# Side-chain recognition between a minibinder and a DUF924 protein

The target is a DUF924 domain-containing protein from Alphaproteobacteria.

Target sequence: MTDTVTPEGINRFWLDEVGEEGWYARSDDLDETIRQRFQPAWARAADLVPGWATTPEGALAGLILTDQFPRNMFREDARAFDTDPLARSLAREAIANGFHLRIEPPGRQFFYLPFEHSEDLADQERAVSLFAEFMPGENLRHAELHRDAIARFGRFPWRNAALNRVPTAAESRVMEAGGYGALVSGKLSLADV

Starting minibinder sequence: SIDIAEIIEEFNEGEITFEELKEAFKEAREEYKEMKEEGDDSEETKELKEALSLQSRMFYPDI

This is the structural model for those sequences.
């Protein structure tokens, strides 16, 4: 059942076939490929991932499967976040075992992104600390912006629609300005909302 | 060639919408892809690649 999806297959697909240039570009074709190939494995992630997570490469694949692939498979959909707790638990253990240091940047970021994706401020501070120490630069800047959003709102305004949450007036102002993109571009500062 | 910094400035000043900014980035990525396929190794091509890499996360806060 699971012998057609392996940690090596996931890592080769994401790191080599898709590559960094594909991680930051929305593609309906890529998203559909991920659904067709990996959605069945994702549905069984709790069963598969513990066995994978005994090696650096297996932990990486588990993190991609539980944290990254749902975000491709389920755009604007609450299911994108369903396995976030599993991803954070896996990341916490993998980092404690030093596995992240065995994976070179840019792939190393996938050990830290589960914390950057958390709506918990303590997790956000952990993401900032990890990126500051092990992947400073643009990844750190994005972690700081995510942390600042959680510090300001306690949640990501750009998830409100997918999670059927009623936005506050301040959150609506962020979304009207362009959401996260407006924060990245500098069009809007969180200090001003 | 497409100037990513200028397009972002236009968005910040309200001259284009967020959707227009997104479309401009799509066009810039298509231009870069063509330059790469032609083996273009210019500083312009390298600068476009870097700008796209640094700024494309604007649209995908959850990657």
């Amino acid at each position: 059942m699971t012998d057609t999806v392996t940690p090596e297959g996931i890592n080769r697909f994401w790191l080599d076939e898709v590559g960094e240039e594909g991680w930051y570009a929305r593609s309906d074709d890529l998203d559909e490929t991920i659904r067709q190939r990996f959605q069945p494995a994702w549905a069984r992630a709790a069963d598969l991932v513990p066995g994978w997570a005994t090696t650096p490469e297996g932990a990486l694949a588990g993190l991609i499967l539980t944290d990254q692939f749902p975000r491709n498979m389920f755009r604007e959909d609450a299911r994108a976040f369903d396995t976030d707790p599993l991803a954070r638990s896996l990341a916490r253990e993998a980092i404690a075992n030093g596995f992240h240091l065995r994976i070179e940047p840019p792939g190393r970021q996938f050990f830290y992104l589960p914390f950057e994706h958390s709506e918990d401020l303590a997790d956000q501070e952990r993401a900032v600390s990890l990126f500051a120490e092990f992947m400073p630069g643009e990844n750190l800047r994005h972690a700081e912006l995510h942390r600042d959003a959680i510090a300001r709102f306690g949640r990501f305004p750009w998830r409100n629609a997918a999670l059927n949450r009623v936005p506050t007036a301040a959150e609506s102002r962020v979304m009207e300005a362009g959401g996260y993109g407006a924060l990245v571009s500098g069009k809007l500062s969180l200090a001003d909302v | 060639s497409i100037d990513i910094a200028e397009i972002i400035e236009e968005f910040n000043e309200g001259e284009i919408t967020f959707e227009e900014l997104k479309e401009a980035f799509k066009e810039a990525r298509e231009e870069y892809k063509e330059m790469k396929e032609e083996g273009d190794d210019s500083e312009e091509t390298k600068e476009l690649k870097e700008a796209l890499s640094l700024q494309s996360r604007m649209f995908y806060p959850d990657i």

All structures and binding effects described here are computed predictions, and none has been measured.

1. N12A renders the binder less potent at binding the target, according to the prediction. In the binder's first helix, N12 forms hydrogen bonds with target S185 and with the backbone of target S185 and K187. Alanine still touches both residues, but its methyl group can neither donate nor accept a hydrogen bond. The loss of these polar links is the likely cause, which suggests that this site asks for more than simple contact. N12 is retained.

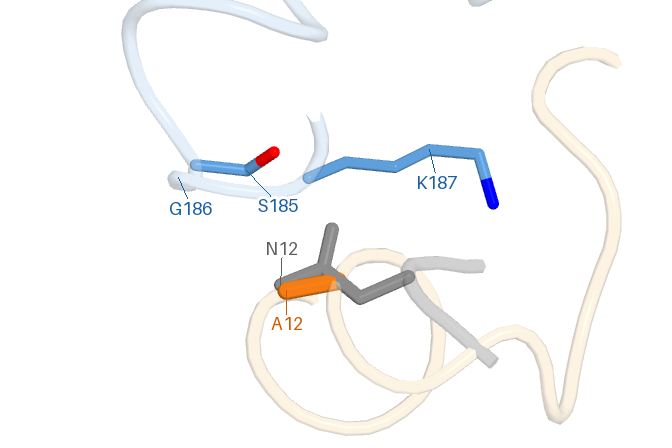
N12A is shown beside target S185, G186 and K187, with the old side chain in gray, the new one in orange and the target's residues in blue. Dashes in these pictures mark polar contacts in a single prediction; only those that persist from model to model count as bonds in the text.

2. When M58Y is introduced into the best design so far, predicted binding declines sharply. M58, in the binder's third helix, lies against target G181 and V184, and its backbone forms a hydrogen bond with that of G181. The tyrosine variant cannot be placed reliably on the target, so its contacts are unknown. Glycine lets a partner approach the target's main chain closely, and a rigid ring may fit that tight space less well than a flexible methionine. The mutation is dropped.

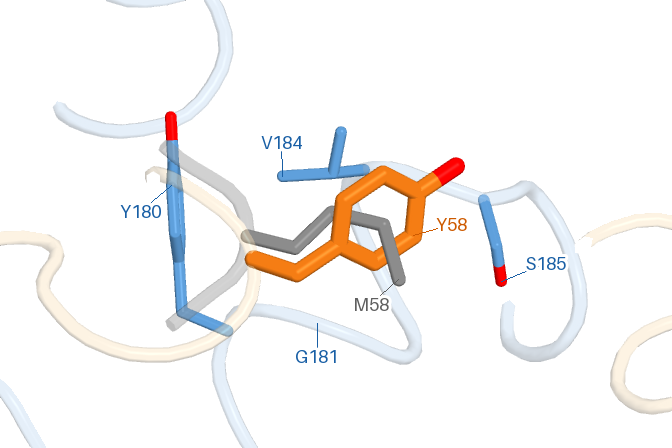
M58Y is shown with target Y180, G181, V184 and S185.

3. With N12Y, the binder is expected to bind much less tightly. The prediction gives no trustworthy arrangement of the complex, leaving the cause open. Tyrosine can form hydrogen bonds, but its hydroxyl sits at the far end of a ring and is unlikely to reproduce the short links from binder N12 to target S185 and K187. Taken with the alanine variant, this points to a need for a compact polar group, and asparagine stays.

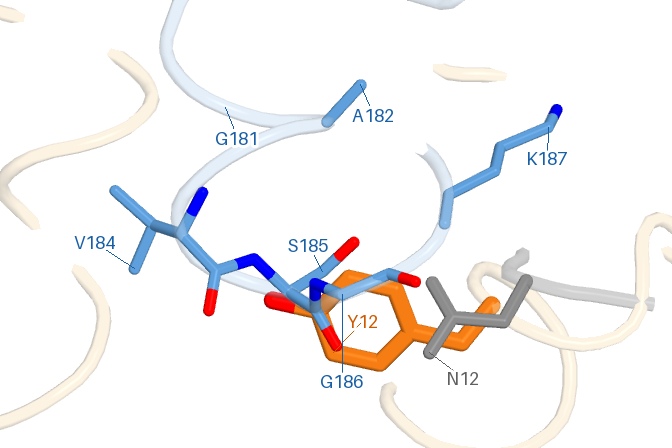
The N12Y variant is laid onto the earlier design's pose, near target residues that include V184, S185, G186 and K187.

4. Versus the best design so far, L54P is predicted to bind far worse. L54 belongs to the binder's third helix and rests against target E138, while the proline variant has no dependable modelled position on the target. Proline lacks the amide hydrogen that a helix uses for internal bonding, and its ring constrains the backbone. The damage therefore probably comes from distorting the helix that presents binder R57 and M58, more than from losing the leucine contact. The mutation is set aside.

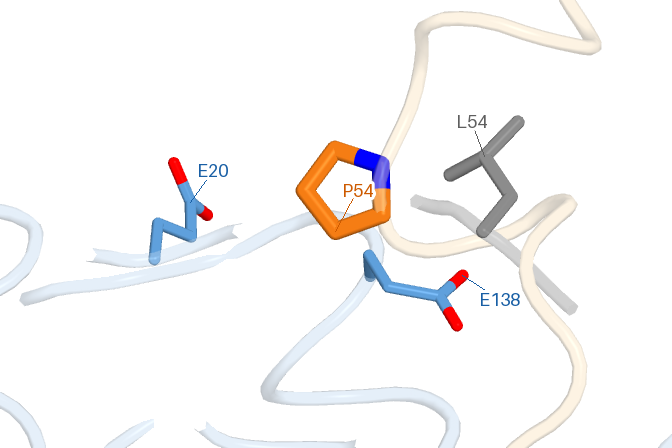
L54P is shown with target E20 and E138.

5. F11S renders the binder far less potent in the prediction. From the binder's first helix, F11 spreads its ring over target A182, S185 and K187, and it also takes part in a backbone hydrogen bond with K187. How the serine variant would sit on the target remains uncertain. A small polar side chain offers little of the nonpolar surface needed to cover an alanine and the hydrocarbon stem of a lysine, which plausibly accounts for the decline. F11 is kept.

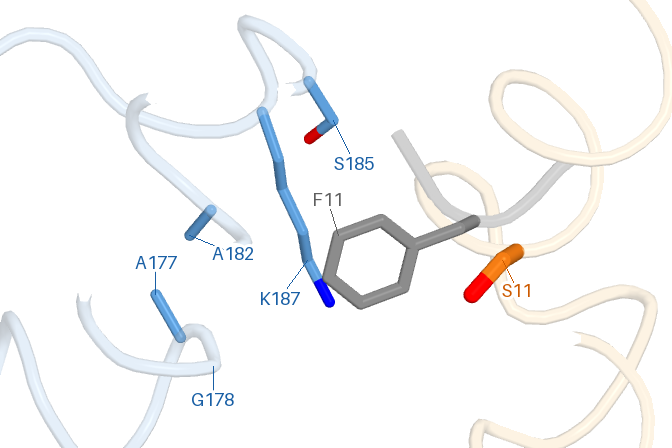
F11S is shown with target A177, G178, A182, S185 and K187.

6. When S53I is introduced into the best design so far, predicted binding improves. S53, in the binder's third helix, only grazes target Y24, whereas isoleucine settles against target E20 and E21. Glutamate is charged at its tip, but the methylene groups beneath can support a hydrophobic neighbor. The gain probably comes from covering these stems with a residue large enough to reach them. S53I is carried forward.

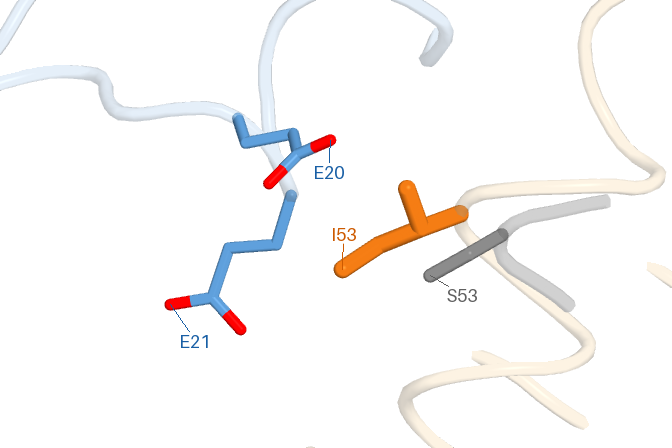
S53I is shown with target E20 and E21.

7. With M58F, the binder is expected to bind much less tightly. Phenylalanine preserves the backbone hydrogen bond to target G181 and the contacts with G181 and V184, and it also reaches target S185. Elsewhere, binder Y32 gains contact with target E21, but binder F18 leaves target G181, and binder Y60 loses both its contact with target Y24 and its hydrogen bond to the backbone of target R26. The ring appears to be accommodated at the expense of other parts of the interface. Since both aromatic replacements fare badly, shape seems a likelier problem than tyrosine's hydroxyl. M58 remains.

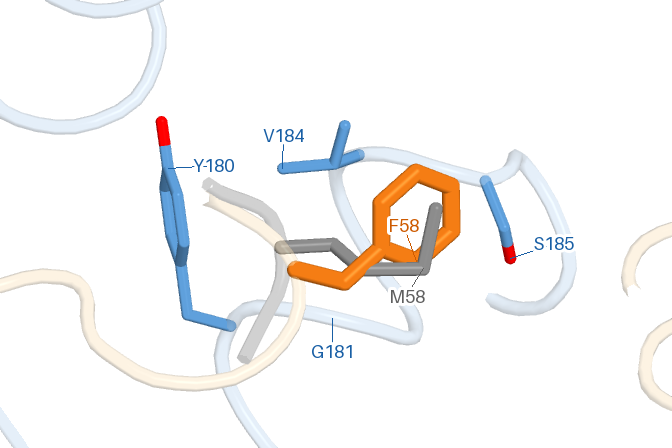
M58F is shown with target Y180, G181, V184 and S185.

8. Versus the best design so far, R57H is predicted to bind worse. R57, in the binder's third helix, lies along target Y24 and H142 and forms a salt bridge with target E116. Histidine keeps both ring contacts and adds a hydrogen bond to H142, but the salt bridge disappears. Histidine is shorter than arginine and mostly uncharged at neutral pH, and its new bond evidently does not make up for the lost ion pair. Arginine is retained.

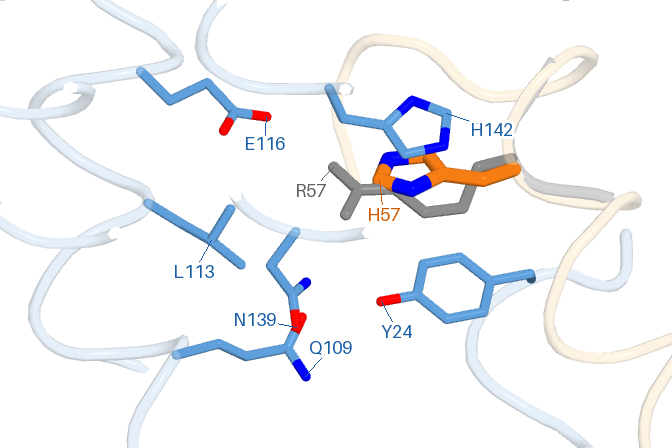
R57H is shown among target residues that include Y24, E116, N139 and H142.

9. F18I renders the binder more potent at binding the target in the prediction. F18, in the binder's second helix, touches target G178 and G181, while isoleucine touches only G178. Binder D62 also loses a backbone hydrogen bond to target H117, so the contacts do not explain the improvement. A smaller hydrophobic residue may simply sit more comfortably against this glycine-rich stretch of target helix. F18I joins S53I in the best design so far.

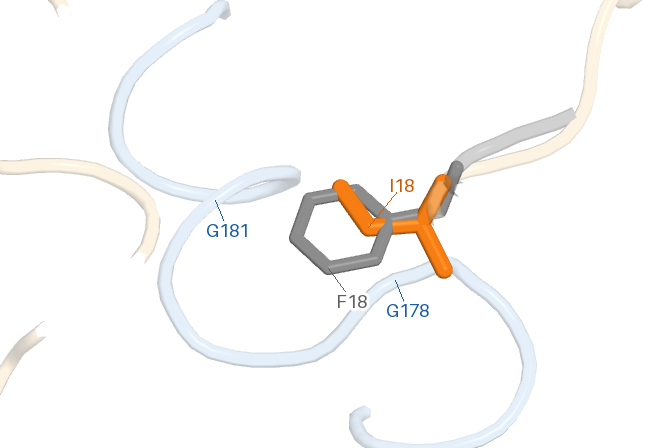
F18I is shown with target G178 and G181.

10. When M58F is introduced into the best design so far, which now carries I18, predicted binding again declines sharply. Here methionine and phenylalanine both touch target G181, V184 and S185 and keep the backbone hydrogen bond to G181. Binder Y60 once more loses its links to target Y24 and R26, and binder I63 loses a backbone hydrogen bond to target H117. The repeated losses suggest that a ring at position 58 displaces the binder's C-terminal tail, whichever of the two residues occupies position 18. The mutation is discarded.

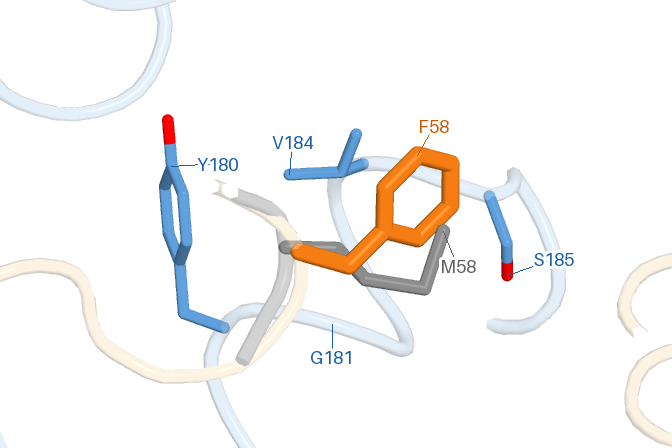
M58F is shown in the binder carrying I18, with target Y180, G181, V184 and S185.

11. With P61L, the binder is expected to bind much less tightly. P61, in the binder's tail loop, nestles against target W158 and Y180, and its backbone accepts a hydrogen bond from target H146. Leucine retains only the W158 contact, and neighboring binder D62 loses its salt bridge with target R71. Proline stacks well against aromatic rings and restricts the path of the chain, so it probably both fits this site and holds the tail in position. P61 is kept.

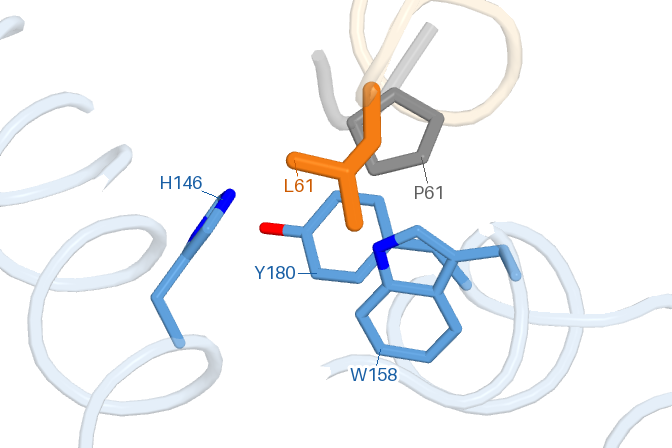
P61L is shown with target H146, W158 and Y180.

12. Versus the best design so far, D62G is predicted to bind worse. In the binder's tail, D62 forms salt bridges with target R71 and R159 and touches target F81. Glycine keeps the backbone hydrogen bond to R71 but has no side chain for the rest. Hydrogen bonds from binder Y60 to target R26 and from binder I63 to target H117 also vanish. The likely costs are a missing negative charge beside the arginines and a more mobile tail. Aspartate stays.

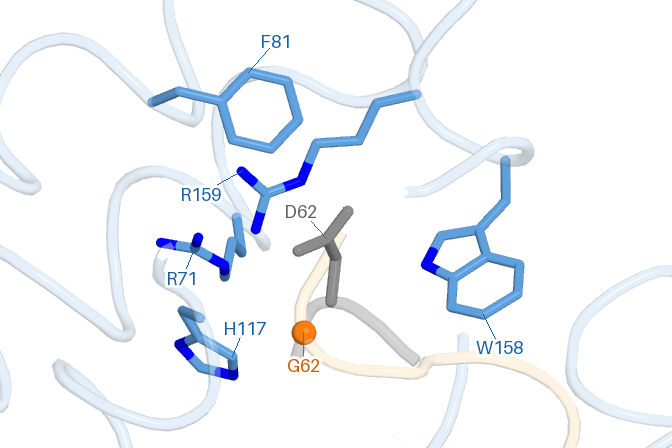
D62G is shown with target R71, F81, H117, W158 and R159.

13. L54V leaves the binder's predicted potency about the same. Valine touches target E138 just as leucine does, and the only loss is a contact between binder D62 and target F81. Tolerance of a shorter, branched side chain supports the idea that proline's effect here arises from the backbone. With no clear gain, L54 is retained.

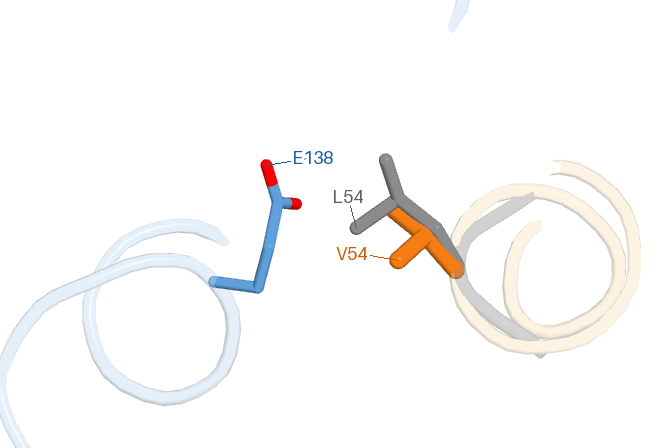
L54V is shown with target E138.

14. When R29I is introduced into the best design so far, predicted binding declines. R29 extends from the binder's second helix to rest against target A25, which isoleucine scarcely reaches. Binder I53 gains a contact with target Y24, apparently without compensating. Reach may be what matters at this position, although arginine's positive charge could also suit the nearby acidic residues of the target. The mutation is dropped.

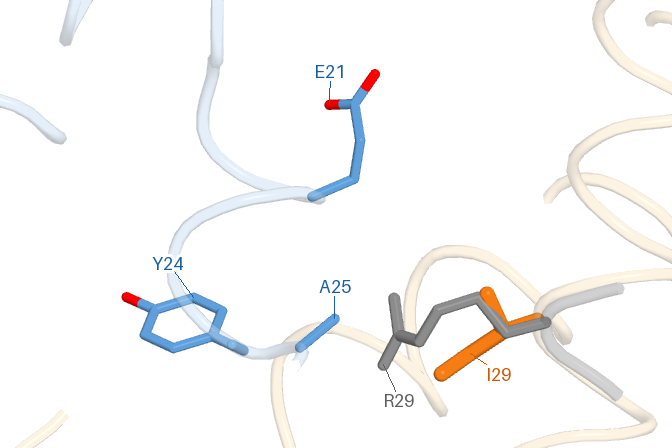
R29I is shown with target E21, Y24 and A25.

15. With K49D, the binder is expected to bind more tightly. K49, in the binder's third helix, forms a salt bridge with target E21, and aspartate instead places a like charge nearby, so the local chemistry does not explain the result. Elsewhere, binder R29 gains a hydrogen bond to the backbone of target Y24, and binder L54 shifts from target E138 to Y24. Binder D62 recovers its backbone hydrogen bond to target H117 while giving up close contact with target F81 and R159. A small resettling of the binder may outweigh the lost ion pair. K49D is carried forward with S53I and F18I.

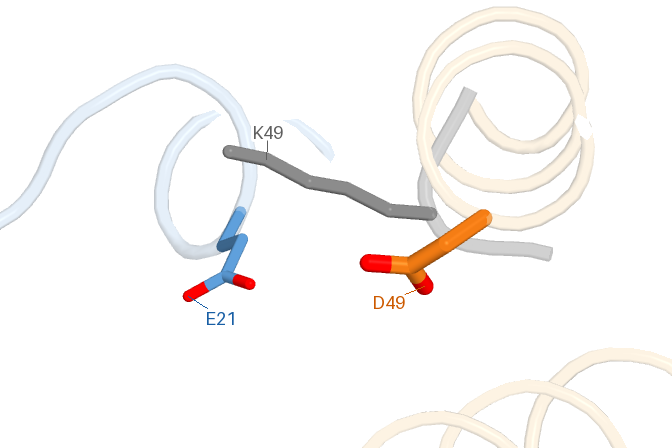
K49D is shown with target E21.

16. Versus the best design so far, F11E is predicted to bind far worse. Glutamate forms a salt bridge with target K187 but gives up the ring's coverage of target A182, S185 and K187. Binder I18 loses target G178, and binder R29 loses its hydrogen bonds to the backbone of target E21 and Y24, although binder I8 and L54 pick up contacts. As with serine, the result suggests that this position needs a broad nonpolar surface, for which a charge pair is a poor substitute. F11 remains.

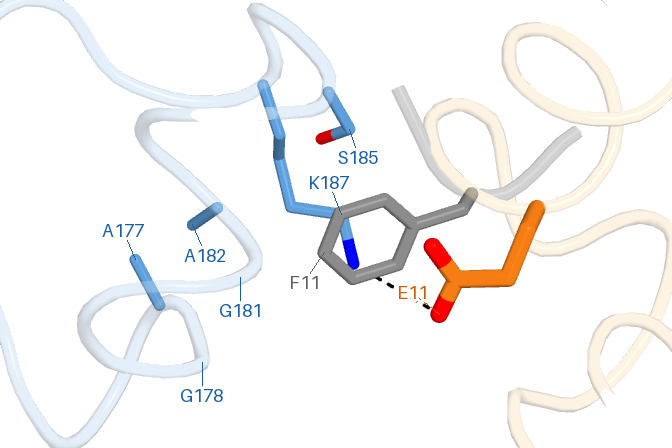
F11E is shown among target residues that include G178, A182, S185 and K187.

17. L54F renders the binder neither clearly more nor clearly less potent in the prediction. Leucine at this stage touches target Y24, and phenylalanine extends the contact to target E138, N139 and H142. The larger footprint brings no evident benefit. Position 54 thus seems to accept hydrophobic side chains of quite different sizes, provided the helix is undisturbed. Leucine is kept.

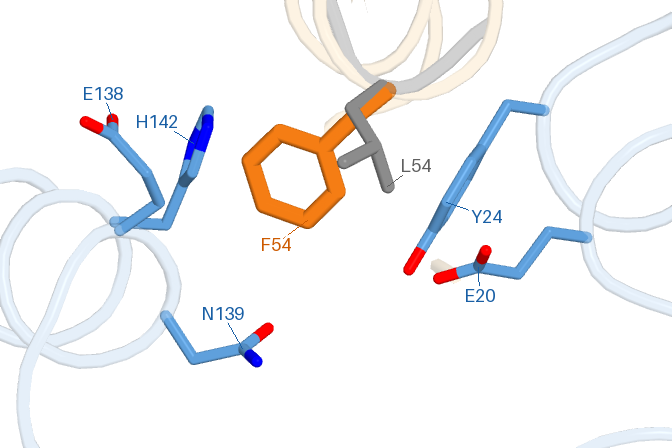
L54F is shown with target E20, Y24, E138, N139 and H142.

The best design overall carries F18I, K49D and S53I. It is predicted to bind far better than the starting design, and its interface is modelled with confidence.

Final minibinder sequence: SIDIAEIIEEFNEGEITIEELKEAFKEAREEYKEMKEEGDDSEETKELDEALILQSRMFYPDI

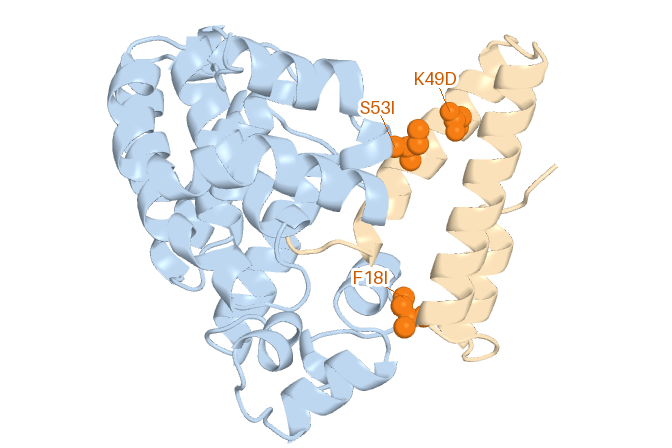
The whole final complex is shown with the target in pale blue, the binder in pale orange and the side chains that differ from the start as orange spheres.

Along target residues 178 to 187, the predictions favor a close fit of shape. Binder position 11 needs a broad nonpolar side chain such as phenylalanine, and position 12 a compact hydrogen-bonding one such as asparagine. Flexible methionine suits position 58, against target G181 and V184, and isoleucine is preferred to phenylalanine at position 18.

On the rest of the surface, the predictions favor binder R57 paired with target E116, and a tail in which binder P61 meets target W158 and Y180 while binder D62 offers a negative charge to the arginine pair, target R71 and R159. They also favor isoleucine at binder position 53, over the stems of target E20 and E21, and a long arginine at position 29. Aspartate is preferred to lysine at position 49 for reasons that remain unclear, and position 54 accepts leucine, valine or phenylalanine.

The changes predicted to cost most are aromatic rings at binder position 58, tyrosine at 12, polar or charged residues at 11, proline within the helix at 54 and replacement of the tail's proline with leucine. For this target, the predictions reward a binder that keeps its helices and tail seated together, and an added contact or salt bridge does not by itself ensure a gain.